Q: The target is the NTR domain of mouse secreted frizzled-related sequence protein 4.

Target sequence: CKCKKVKPTLATYLSKNYSYVIHAKIKAVQRSGCNEVTTVVDVKEIFKSLSPIPRTQVPLITNSSCQCPHILPHQDVLIMCYEWRSRMMLLENCLVEKWRDQLSRRSIQWEERLQEQQRTIQDKKQIAS

Starting minibinder: NFYYLLNRIRNLSPRAQYRQARIYLAQIRRQAREAGLSPEDVAFYARQYERRFFRRLRRLRRERRNQ

Co-folded model of the target and the binder:
């Protein structure tokens, strides 16, 4: 499998509009048949979510036989991805980055920038109407 | 999400903002309980929002005073 690496930039964050953003520790990677990989994590911090997230043994679902992005057990990571049909996904277009303490502040700042952008768009629609 | 709440309440008094924050956090806890999270996981989930929500609220108040 060849994996495209998503660049961890503000521009990527603003364009992707990820639905969950977490600091997590990778516990296991499990294969379920031929087309599904489950990455099990323990969640240390939640920066963004649509639905409540448990603390331990949280499954992240990949709808492919390829695990992309590539991640290793026991690693602390920042994950930005999507919730779909009440499942947390881990997809090739998601951002996964080796955890560094500075990422906590950056994750909060990036979401604030996204919300400012979305508010500006909403204000323009109201004015134009 | 709590950014929409922050924008909606930003012009309220500090006391009213605090009351709205407590109502919002109670809703967050309720959602976690309805999703089946254990009491420990409910507390963990709520703490993630509580810390960031009040920090952002304090920043908004500071910015308004400095204008």

A: Every structure and binding effect here is a model's prediction, with no assay behind it.

Q: Is the Y3N/D41Y/R47W/R52D variant worse at binding than the starting template?

A: Yes, it is predicted to be far worse. It has no reliable placement on the target. In the template, binder Y3 rests on target E111, E112 and Q115, while binder R52 pairs with target E45. Asparagine may cover too little surface, and aspartate may repel E45, but the four changes cannot be separated.

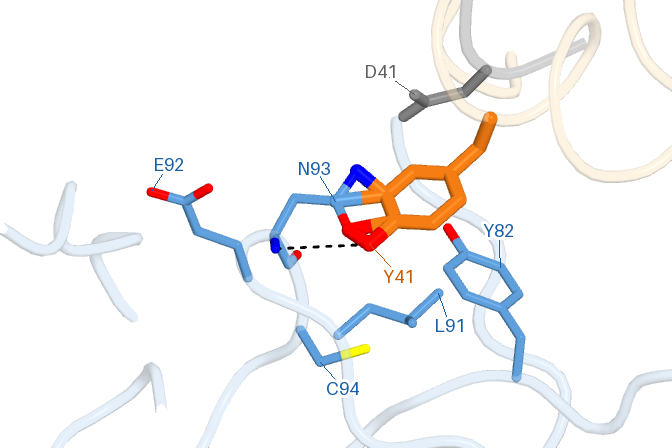
D41Y, with the old binder overlaid on the new pose: old side chain gray, new orange, and target Y82, L91 and E92 blue. Throughout, dashed lines are the polar contacts of just the one model drawn; some don't hold up in repeat predictions, and the text doesn't count them.

Q: Were the binder to carry R52L, how would it fare?

A: Likely far better, and this becomes the template. On binder helix 3, leucine gives up arginine's salt bridge to target E45 and hydrogen bond to the I46 backbone, but still lies against target F47 and I108. Binder R55 and R56 gain packing on target I108 and E112, respectively. This greasy patch seems to prefer a compact nonpolar side chain.

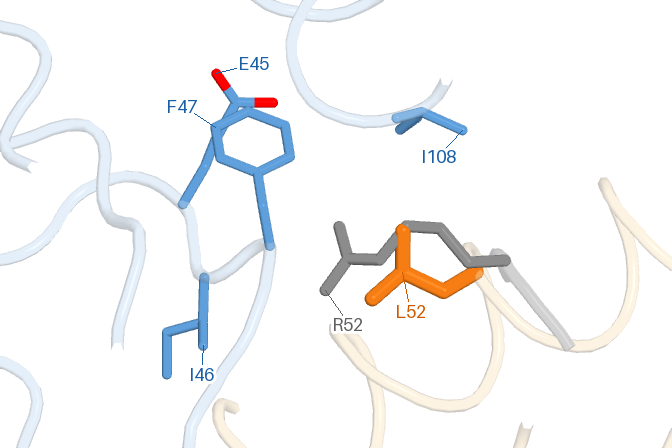
R52L beside target E45, I46, F47 and I108.

Q: Does Y3R/Y45H/R56V weaken binding?

A: Yes, predicted binding falls sharply. Binder R3 loses tyrosine's contact with target E111 and brings positive charge near target K48. Binder H45 drops the hydrogen bond to target S49, and V56 the salt bridge to target E112. Any of these could contribute.

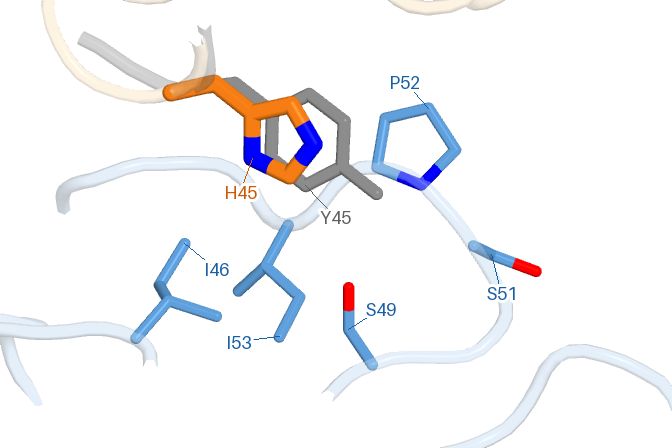
Y45H beside target I46, S49 and P52.

Q: I'm worried N7F/F44W/R56H might wreck binding. Should I be?

A: No, it is expected to improve binding, and all three changes enter the template. On binder helix 1, F7 lies against target R119, which asparagine only grazes. Binder W44 keeps contact with target V43, I46 and R55, though not K44. Binder H56 trades a salt bridge with target E112 for a hydrogen bond and also reaches I108. Broader packing may explain the gain, but no single change can take the credit.

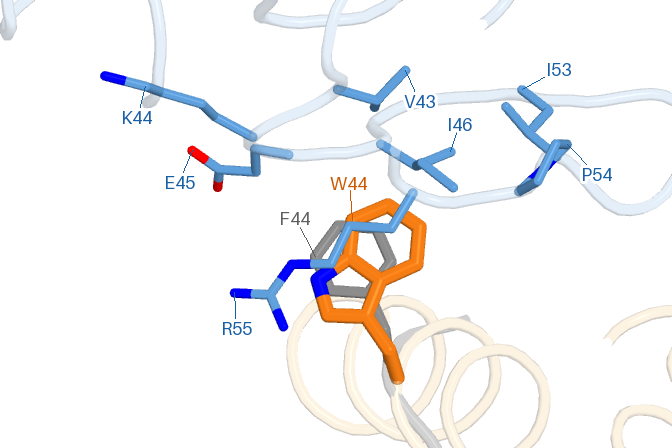
F44W beside target V43, K44, I46 and R55.

Q: Is the D41N variant a worse binder than this template?

A: No, they are predicted to be comparable, so the template stays. Where aspartate hardly reaches the target, asparagine meets target P54 and hydrogen-bonds to the backbone of target R55. Losses elsewhere, including binder L37's contact with P54, may offset that.

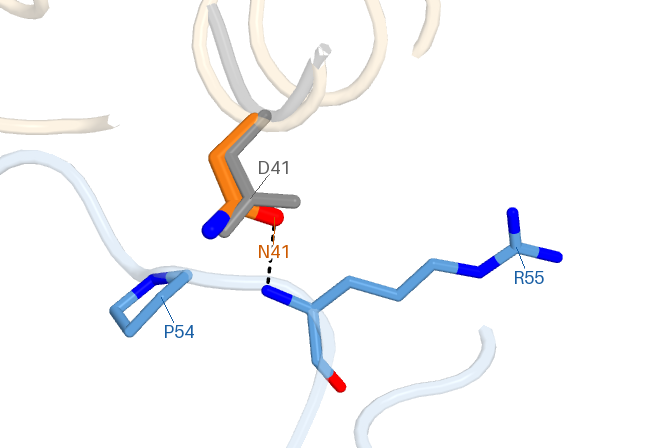
D41N beside target P54 and R55.

Q: How would the binder fare with L52I?

A: Far worse, the model predicts. Both isomers touch target F47, so that contact does not explain the drop. Elsewhere, binder R55 loses its bonds to target E45 and S104. Isoleucine branches closer to the backbone, which may disturb how the helix sits.

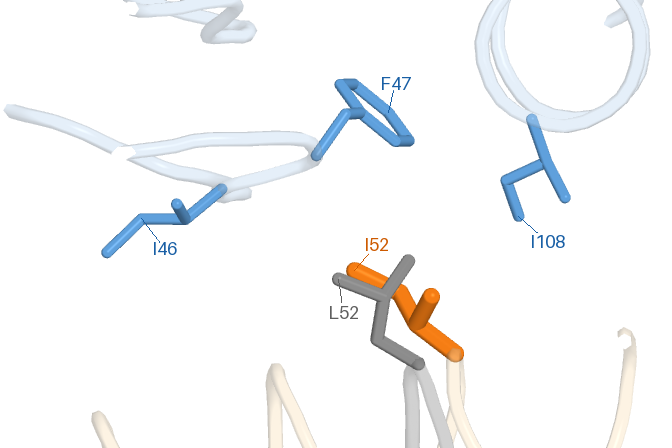
L52I beside target I46, F47 and I108.

Q: Does Q31V/L37M/R55Y weaken binding?

A: Yes, in the prediction it does. Binder V31 gains contact with target P52, but M37, in the binder's loop, loses target P54. Binder Y55 still rests on target I108 but lacks arginine's salt bridge to E45 and hydrogen bond to S104. Those polar links may matter, though this variant does not isolate them.

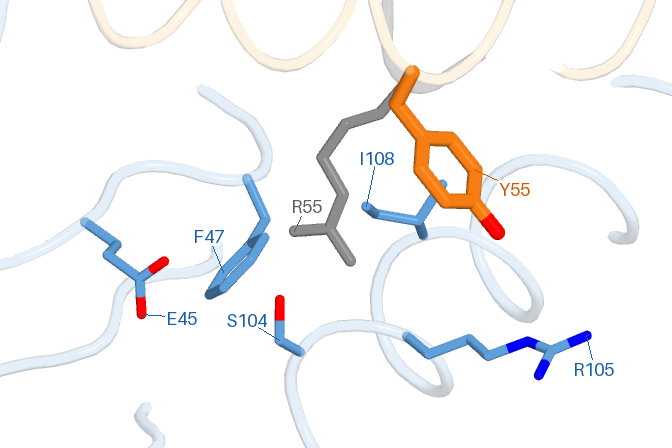
Binder R55Y beside target E45, S104 and I108.

Q: Should I worry that F7R/Q31A/D41N/Y49F might wreck binding?

A: Yes, binding is predicted to worsen greatly. Binder R7 loses the ring's packing on target R119, and F49, lacking a hydroxyl, loses the hydrogen bonding to target S49. Binder A31, like glutamine, only skims target P52, and N41 repeats its earlier contacts. Since D41N alone is neutral, positions 7 and 49 are the likelier causes.

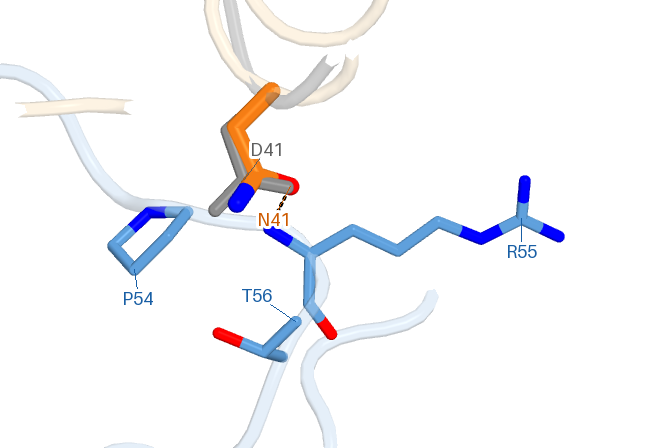
D41N beside target P54, R55 and T56.

Q: Is Y3L/F7E/D41W/Y49L worse than the template?

A: Yes, its computed binding is far worse. The placement is too uncertain to assign new contacts. The changes remove the binder rings that cover target E111, Q115 and R119, along with the hydroxyl that bonds to target S49, so several anchors may fail together.

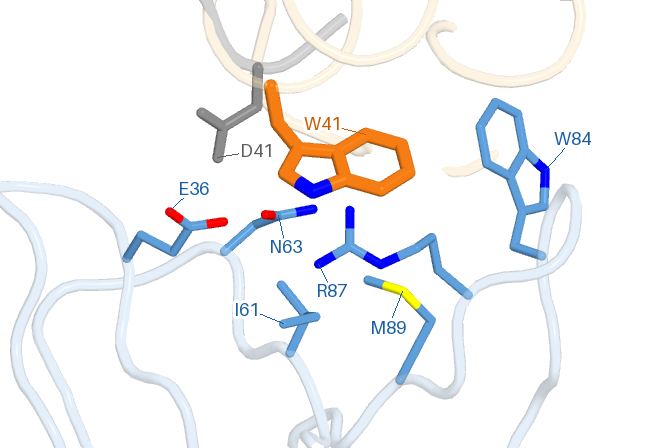
D41W, with the old binder overlaid on the new pose, near target I61, W84 and M89.

Q: Were the binder to carry Y3W/I9V/Q31A, how would it compare?

A: Likely on par with the template, which is kept. Binder W3 retains tyrosine's contacts, adds a hydrogen bond to target E111 and extends onto E112. Binder position 9 stays off the interface, and 31 remains marginal. Binder R55 loses its salt bridge to target E45, perhaps cancelling any gain.

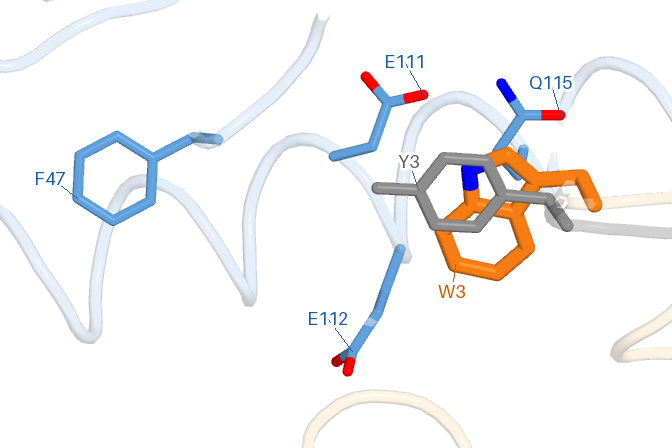
Y3W beside target E111, E112 and Q115.

Q: Does W44F/L52Q/H56Y weaken binding?

A: Yes, modelled binding is much weaker. Binder F44 loses tryptophan's contact with target I46, and Y56 only brushes target E112, where histidine makes a hydrogen bond. Binder Q52 still touches target F47 and adds hydrogen bonds to the I46 and F47 backbone. Burying its polar amide may cost more than those bonds repay, but the other changes could be equally responsible.

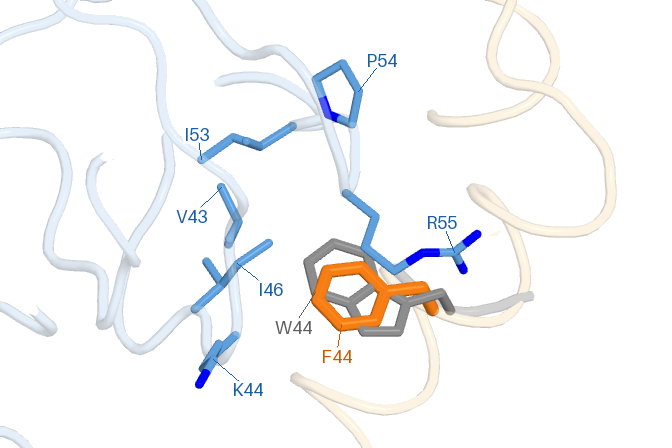
W44F beside target V43, K44, I46 and R55.

Q: I'm worried about Y3W/Y49Q/E63R/R65A. Should I be?

A: No, it is predicted to enhance binding, and it becomes the template. Binder E63 sits near the like-charged target E112, whereas R63 forms a salt bridge with it. Binder Q49 keeps a hydrogen bond to target S49, though not the one to its backbone. Binder W3 again bonds to target E111, and position 65 has no lasting contact either way. The charge reversal is a plausible contributor, but it is not tested alone.

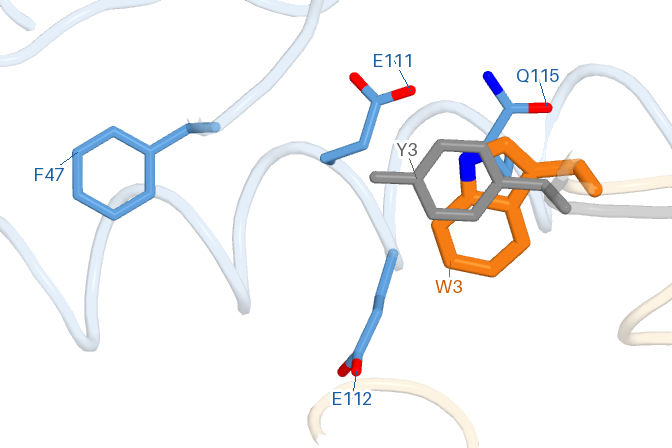
Y3W with target F47, E111, E112 and Q115.

Q: Is R10D/Y45M/Q48W worse at binding than that template?

A: Yes, far worse by prediction. No dependable binding arrangement emerges. In the template, binder Y45 and Q48 both lie against target I46, hydrogen-bonding to target S49 and the I46 backbone, respectively. Methionine and bulky tryptophan may break that fit, outweighing any relief from removing binder R10's positive charge near target R119.

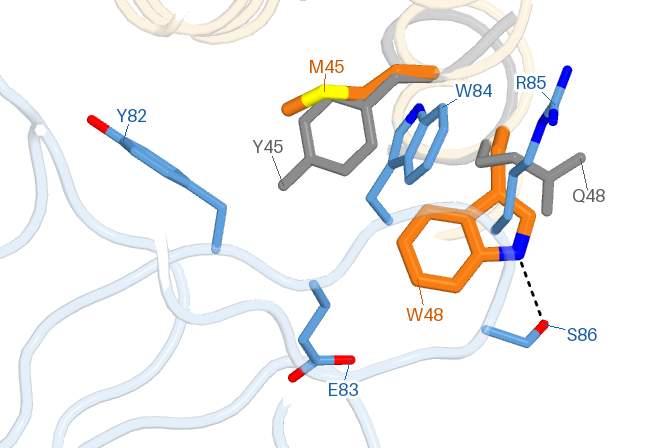
Q48W and Y45M, with the old binder overlaid on the new pose, near target Y82, W84 and R85.

Q: How would the binder fare with Q31A/R51K/R64L?

A: Likely about the same, so the template is unchanged. Binder K51 loses arginine's salt bridge to target E45, and binder R55 loses its own, suggesting these pairings are dispensable here. Binder position 31 still only grazes target P52, and 64 stays clear of the target.

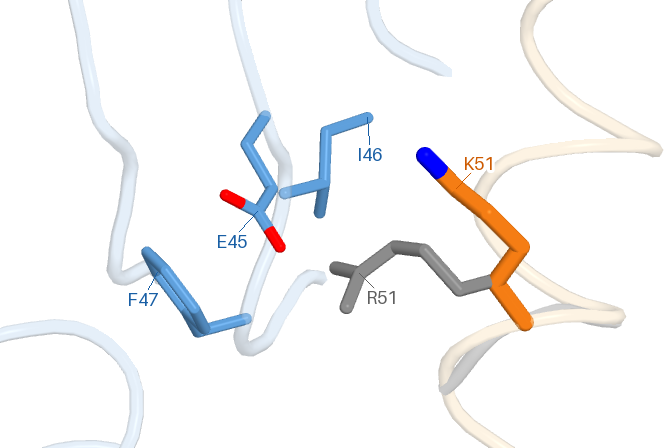
R51K beside target E45, I46 and F47.

Q: Which design is best overall?

A: The one carrying Y3W/N7F/F44W/Y49Q/R52L/R56H/E63R/R65A. It is predicted to bind far better than the start, with a confidently modelled interface.

Its sequence: NFWYLLFRIRNLSPRAQYRQARIYLAQIRRQAREAGLSPEDVAWYARQQERLFFRHLRRLRRRRANQ

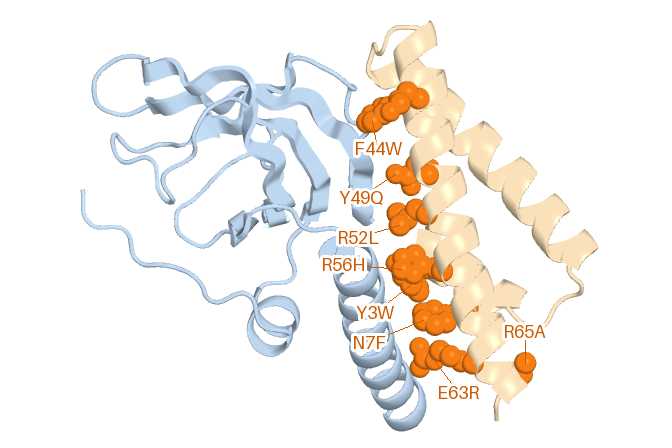
The final complex, with the target pale blue, the binder pale orange and side chains that differ from the start as orange spheres.

Q: What does this target want from a binder?

A: The predictions favor a helix 3 that packs along the target's V43 to F47 strand. The clearest preference is leucine at binder position 52, against target F47. Nearby, the best design uses a large aromatic at binder 44 and hydrogen-bonding side chains at 45, 48 and 49, facing the target's I46 backbone and S49.

Along the target's helix, the predictions favor aromatics at binder 3 and 7, arginine at 55, histidine at 56, and arginines at 59 and 63 beside target E112. These preferences are less certain, resting on grouped changes or contacts alone.

They argue against isoleucine or arginine at binder 52 and, more tentatively, against other polar residues there, stripping the rings from helix 1, or giving up the hydrogen bonds to target S49.